The target is the molybdopterin synthase sulfur carrier subunit from Gammaproteobacteria.

Target sequence: MTINVLFFAAFKEQLDCAELQIEAATVQTVADLQSMLIAKGDTWNKVLNTPSLLTAVNHTMVDSEYEIKAGDEVAFFPPVTGG

Starting antibody Fv, with heavy chain (HC) and light chain (LC) each numbered sequentially: VH: QVQLVQSGAEVKKPGSSVKVSCKASGYTFDDLFLEWVRQAPGQGLEWMGIIVVFYDVADYNQRFKGRVTITADESTSTAYMELSSLRSEDTAVYYCARWLSVSGEYFELWGQGTLVTVSS VL: DIVMTQTPLSLSVTPGQPASISCRSSQSLVLSNGNTSLHWYLQKPGQSPQLLIYEASNRASGVPDRFSGSGSGTDFTLKISRVEAEDVGVYYCMQRYGPTKTFGQGTKLEIK

All structures and binding outcomes here are computed predictions, and none has been measured.

## Mutant 1

Problem: What do HC Y27T, I50L and Y55W do to the starting design?

Solution: They are predicted to weaken binding and are dropped. Originally, HC Tyr55 lies against target Phe8, His59, Ala75 and Phe77, with a backbone hydrogen bond to His59 and another hydrogen bond to Glu73. HC Ile50 touches target Leu54, while HC Tyr27 has no lasting contact. Tryptophan may fit the tyrosine's site poorly, but the mutant cannot be placed reliably, leaving the cause open.

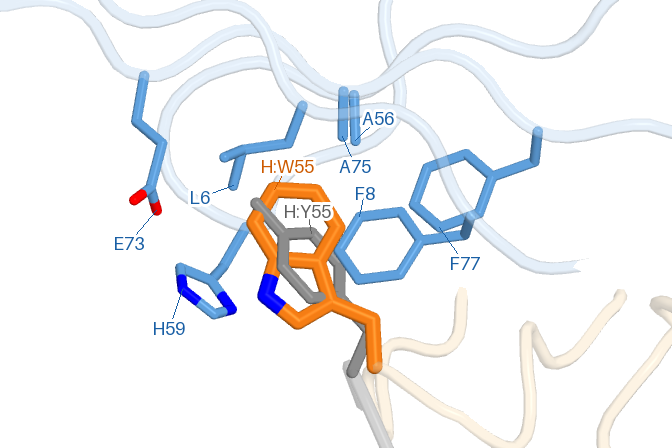
HC Y55W, with the old side chain gray, the new one orange, and target residues including Phe8, His59 and Glu73 blue. In every panel, a dashed line is a polar contact in that particular model; the text goes by what most predictions agree on, which may be fewer bonds.

## Mutant 2

Problem: How does the design fare with HC Y55H, HC D56E and LC L31V?

Solution: It is inferior by the score, so the start stays. LC Leu31 originally rests on target Pro51, and HC Asp56 has no consistent partner. Histidine and valine are smaller than the residues they replace and may cover less of the target, though the new binding geometry is uncertain.

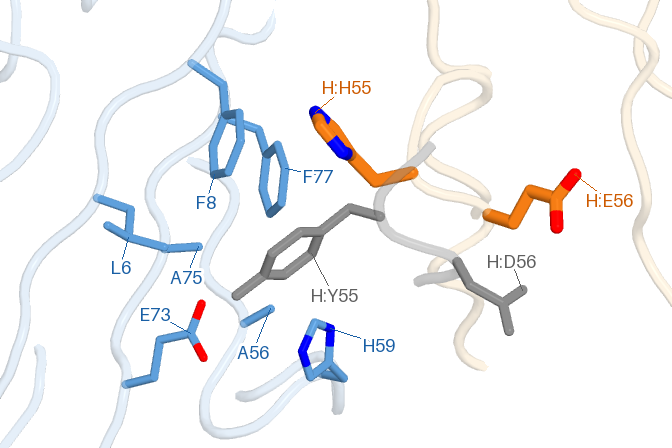
HC Y55H and D56E beside target Phe8, His59 and Glu73.

## Mutant 3

Problem: What follows from HC F54L, R98Q and Y106F?

Solution: The trio is expected to reduce affinity and is set aside. In the start, HC Phe54 meets target Phe8, while HC Arg98 and HC Tyr106 graze target Thr81 and Val80, respectively. Losing an aromatic pairing could matter, but there is no dependable model of this complex to show it.

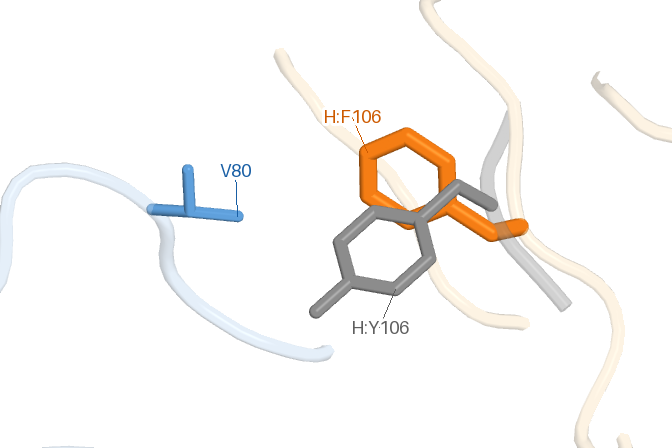
HC Y106F near target Val80, with the mutant overlaid on the earlier pose.

## Mutant 4

Problem: What is the effect of HC Y55K, D59G and S101N?

Solution: Binding is predicted to weaken, and the start remains the running best. Lysine removes the ring of HC Tyr55, and glycine removes the HC Asp59 side chain that leans on target Met61. HC Ser101 has no regular contact to lose. Either lost surface could be responsible, as the mutant's placement is unresolved.

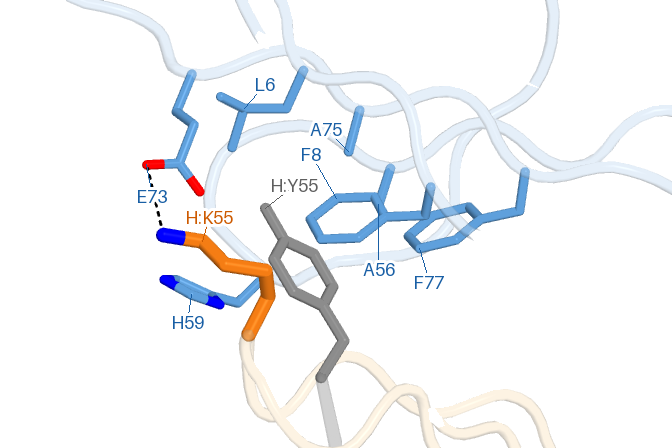
HC Y55K among target Phe8, His59, Glu73 and Phe77.

## Mutant 5

Problem: How do HC V52I, F54W and V57I compare with the running best?

Solution: They are inferior by the score and are not kept. Beforehand, HC Val52 touches target Phe77, HC Phe54 touches target Phe8, and HC Val57 touches target His59 and Met61. Each replacement is larger, so crowding is plausible, although no trustworthy pose emerges.

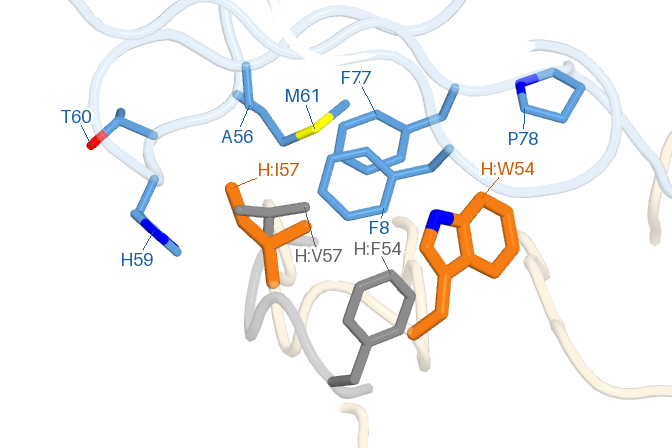
HC V57I and F54W with target Phe8, His59, Met61 and Phe77.

## Mutant 6

Problem: What happens with HC Y27W, HC Y55A and LC Y97G?

Solution: These mutations are expected to reduce affinity and are discarded. Of the three tyrosines, only HC Tyr55 steadily engages the target in the starting design. Its truncation is the likeliest cause, but it is not tested alone, and the mutant's contacts cannot be read with confidence.

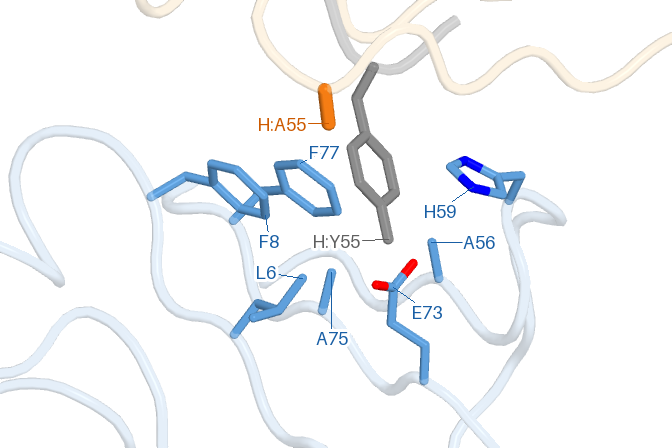
HC Y55A facing target Phe8, His59, Glu73 and Ala75.

## Mutant 7

Problem: What comes of HC F33V, HC V52A and LC P99T?

Solution: They are predicted to strengthen binding, and this mutant becomes the running best. The pose shifts. HC Val33 sits against target Leu54 and Pro79, whereas the phenylalanine meets target Val80. HC Ala52 still reaches target Phe77, and LC Thr99 adds contacts with target Val62 and Asp63 that proline lacks.

Elsewhere, HC Tyr55 trades target Phe77 for Ala56, and LC Tyr97 gains a hydrogen bond to target Glu65. Smaller HC side chains may let the target settle toward the LC, but no single mutation can take the credit.

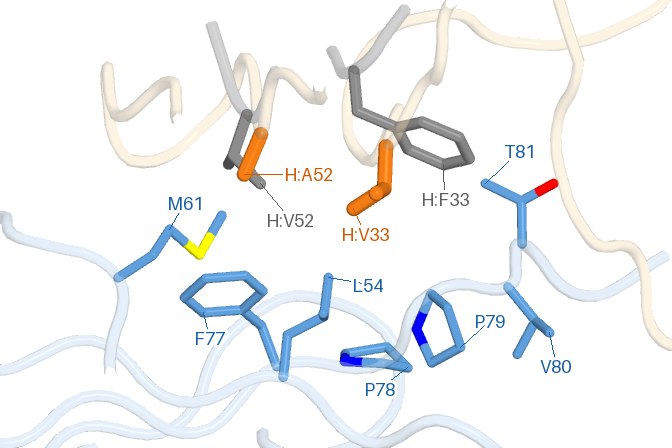
HC F33V and V52A with target Leu54, Phe77, Pro79 and Val80.

## Mutant 8

Problem: What does LC G98K do on its own?

Solution: It is expected to enhance affinity and is carried forward. Glycine makes no stable contact, whereas LC Lys98 forms salt bridges with target Asp63 and Glu65. A long, flexible, positively charged side chain suits this acidic loop, which probably explains the gain.

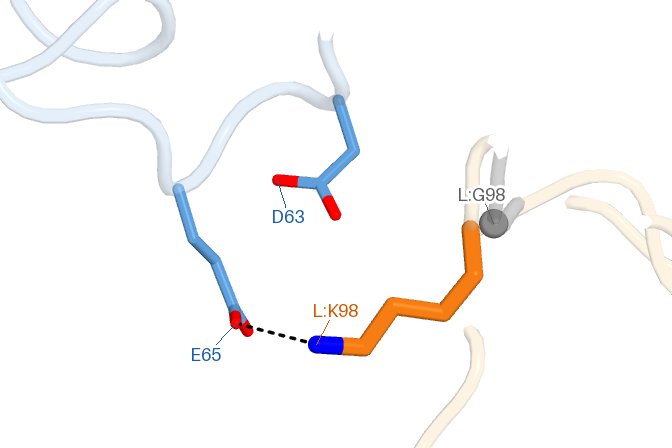
LC G98K beside target Asp63 and Glu65.

## Mutant 9

Problem: Where does LC Q27N leave the design?

Solution: It is about level by the score, and the running best is unchanged. Neither glutamine nor the shorter asparagine holds a contact with the target, so there appears to be little to gain or lose.

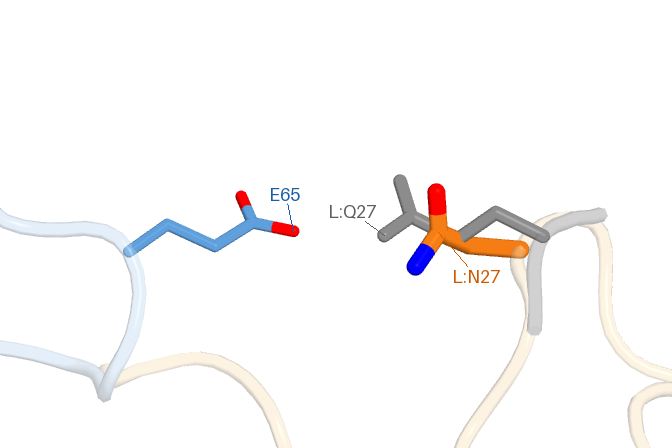
LC Q27N with target Glu65.

## Mutant 10

Problem: How does the design respond to HC Y27F, HC R98Y and LC R96A?

Solution: Binding is predicted to weaken greatly, so none is kept. In the running best, HC Tyr27 lies on target Gly82, HC Arg98 brushes target Thr81, and LC Arg96 brushes target Ser52. None of their replacements keeps a contact.

The pose also moves, separating HC Asp31 from target Thr81 and HC Val33 from target Pro79, and breaking the hydrogen bond between LC Asn33 and target Asn49. One or more of the replaced residues may help position the binding loops.

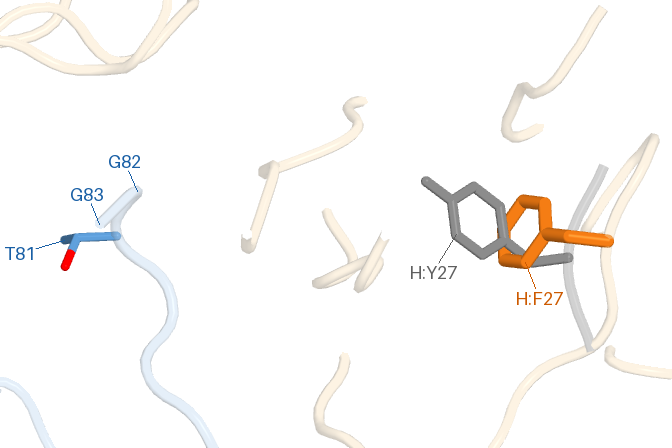
HC Y27F near target Thr81, Gly82 and Gly83.

## Mutant 11

Problem: What results from HC L32F, L34V and V53T?

Solution: The mutant is superior by the score and takes over as the running best. None of the old residues contacts the target steadily, and among the new ones only HC Phe32 skims it, at Thr81. HC Tyr55 gains packing against target Glu73, while HC Asp31 loses target Thr81. These small changes do not clearly explain the improvement.

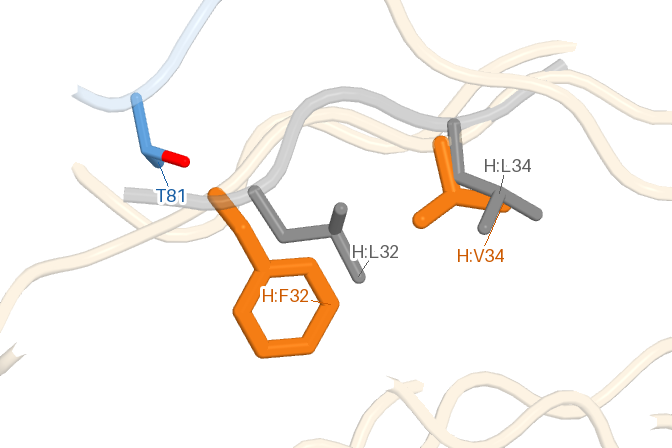
HC L32F and L34V with target Thr81.

## Mutant 12

Problem: What is the outcome of HC T28L?

Solution: Predicted binding is essentially unchanged, and the mutation is not adopted. Neither threonine nor leucine engages the target, so the added hydrophobic surface apparently finds no partner.

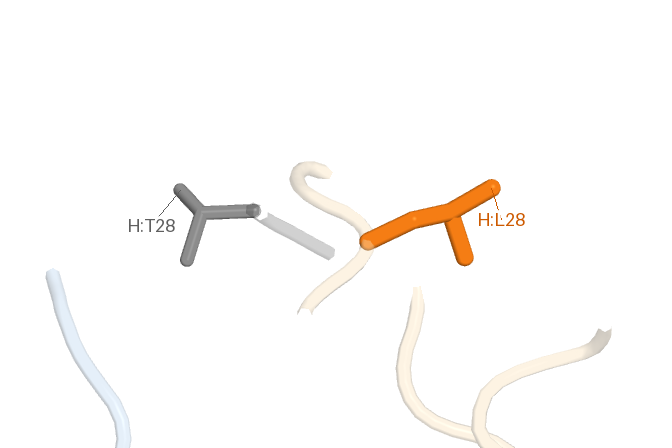
HC T28L, with the old binder overlaid on the new pose and no target residue near enough to draw.

## Mutant 13

Problem: How does HC W99G fare?

Solution: It is expected to reduce affinity sharply, and tryptophan stays. HC Trp99 spans target Pro51, Ser52 and Pro79, and a broad aromatic face is a good match for proline rings. Glycine offers no such surface, which may be why the mutant has no reliable docking position.

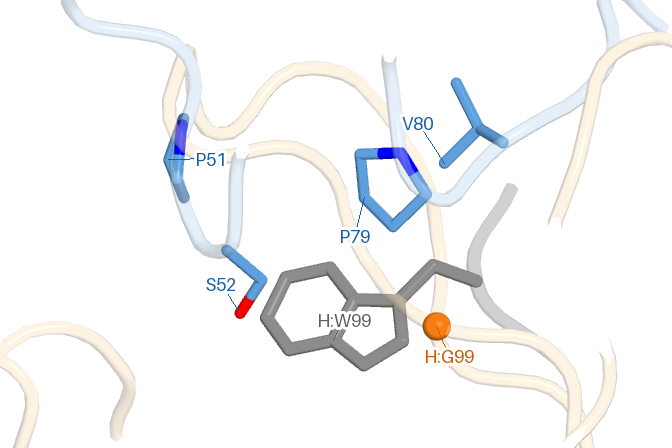
HC W99G, overlaid on the earlier pose, with target Pro51, Ser52 and Pro79.

## Mutant 14

Problem: What happens with HC Y55F?

Solution: It is predicted to weaken binding and is dropped. HC Phe55 retains most of the tyrosine's packing, exchanging target Phe77 for Leu6, and keeps the backbone hydrogen bond to target His59. Without the hydroxyl, however, the hydrogen bond to target Glu73 disappears. This suggests that the site rewards a polar tip as well as a ring.

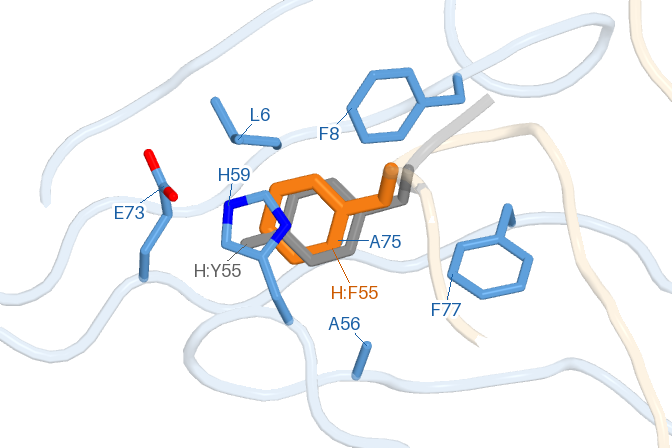
HC Y55F among target Leu6, Phe8, His59, Glu73 and Phe77.

## Mutant 15

Problem: What do HC A52V, HC W99E and LC K98T do together?

Solution: The combination is far inferior by the score and is rejected. HC Glu99 touches and hydrogen-bonds to target Ser52 but gives up target Pro51 and Pro79. LC Thr98 only grazes target Asp63, with the salt bridges gone. HC Val52 keeps target Phe77 and adds Met61.

In addition, HC Val33 loses target Pro79, and HC Tyr55 loses its backbone hydrogen bond to target His59 and its packing on Glu73. Mutants 8 and 13 suggest that both the lysine and the tryptophan are missed, though their shares cannot be separated.

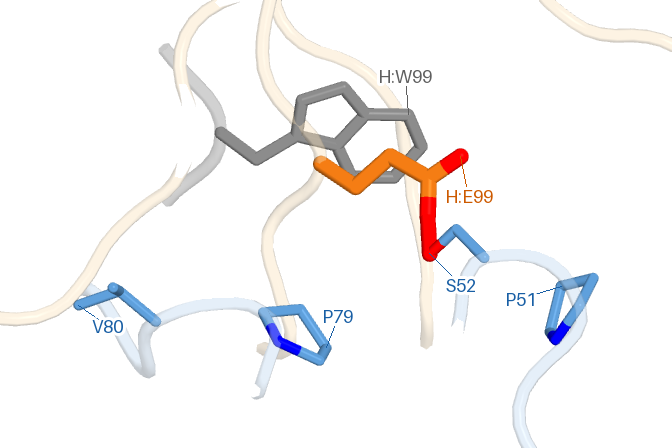
HC W99E beside target Pro51, Ser52 and Pro79.

## Mutant 16

Problem: How does HC V33A compare with the running best?

Solution: It is expected to reduce affinity, so valine is retained. HC Val33 nestles against target Leu54 and Pro79, which alanine hardly reaches. A lone methyl group seems too short for this hydrophobic patch.

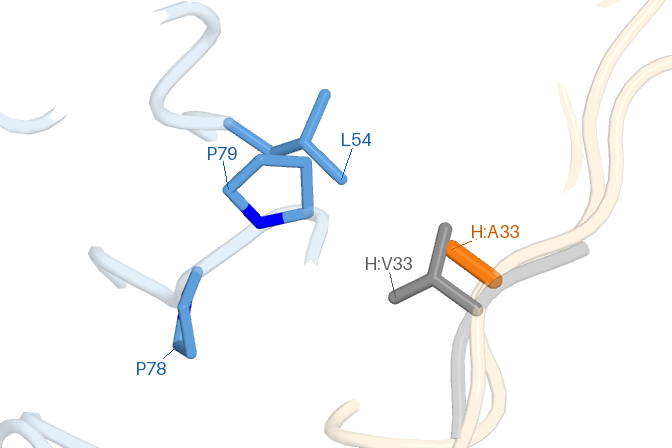
HC V33A with target Leu54, Pro78 and Pro79.

## Mutant 17

Problem: What follows from HC Y55R, LC H39I and LC E55Q?

Solution: They are predicted to weaken binding substantially and are not carried forward. HC Arg55 forms a salt bridge with target Glu73 and keeps Phe8, His59 and Phe77, but lacks the tyrosine's contacts with target Ala56 and Ala75. LC Ile39 loses the histidine's faint contact with target Ser52. LC Gln55 stays on target Pro51 and adds a hydrogen bond to the backbone of target Asn49.

Elsewhere, LC Asn35 gains a hydrogen bond to target Asn49, HC Val57 gains target Ala56, and HC Ala52 loses target Phe77. The new polar contacts may not repay the lost packing.

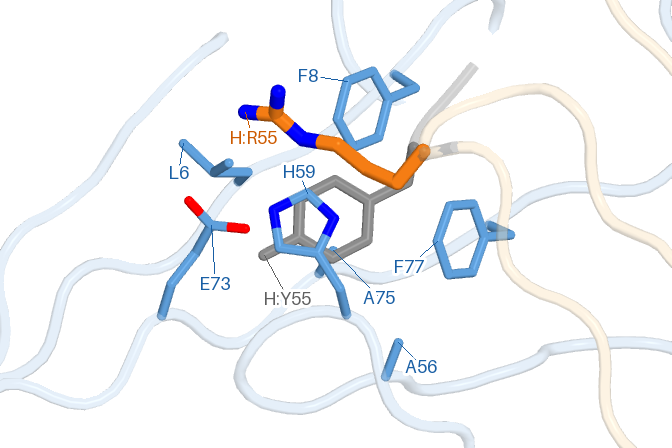
HC Y55R among target Phe8, Ala56, His59, Glu73 and Ala75.

## Mutant 18

Problem: What is the effect of HC V57W?

Solution: It is far inferior by the score, and the running best stands. HC Val57 fits against target His59, Thr60 and Met61. Tryptophan is probably too bulky there, although the mutant's pose is too uncertain to show a clash.

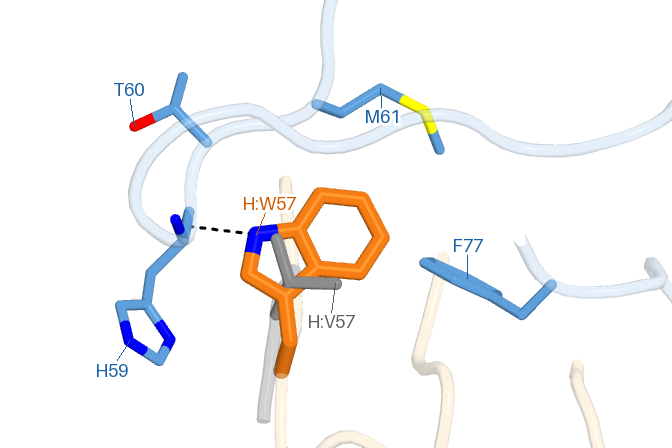
HC V57W beside target His59, Thr60 and Met61.

## The overall best

Mutant 11 is the best design, far superior to the start by the score, with a moderately confident predicted interface. It carries HC L32F, F33V, L34V, V52A and V53T, plus LC G98K and P99T.

Final sequence: VH: QVQLVQSGAEVKKPGSSVKVSCKASGYTFDDFVVEWVRQAPGQGLEWMGIIATFYDVADYNQRFKGRVTITADESTSTAYMELSSLRSEDTAVYYCARWLSVSGEYFELWGQGTLVTVSS VL: DIVMTQTPLSLSVTPGQPASISCRSSQSLVLSNGNTSLHWYLQKPGQSPQLLIYEASNRASGVPDRFSGSGSGTDFTLKISRVEAEDVGVYYCMQRYKTTKTFGQGTKLEIK

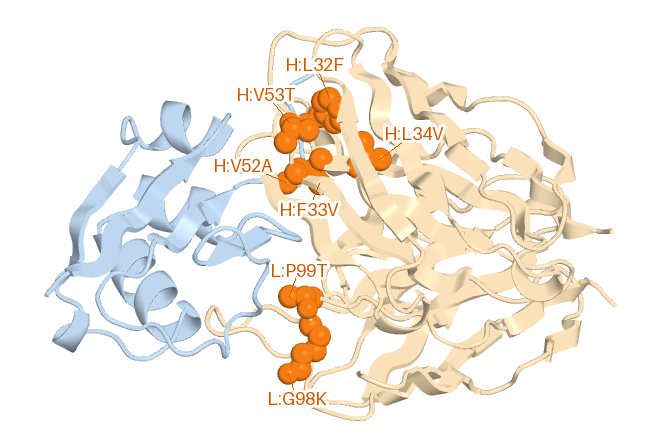
The final complex, with the target pale blue, the binder pale orange and side chains that differ from the start as orange spheres.

## What this target wants

The predictions favor two aromatic anchors. HC Tyr55 covers the surface around target Phe8, His59 and Ala75 while hydrogen-bonding to Glu73, and HC Trp99 spans target Pro51, Ser52 and Pro79. Around them, compact hydrophobic residues are preferred: HC Val33 on target Leu54 and Pro79, and HC Val57 along target His59 to Met61. The acidic target pair Asp63 and Glu65 favors a positive partner, supplied by LC Lys98. HC Ala52 on target Phe77 and LC Thr99 along target Met61 to Asp63 also fit, though their support comes from a combined mutant.

The predictions argue against replacing either anchor, even with phenylalanine at HC 55, and against shrinking HC Val33 to alanine, enlarging HC Val57 to tryptophan or removing the charge at LC 98.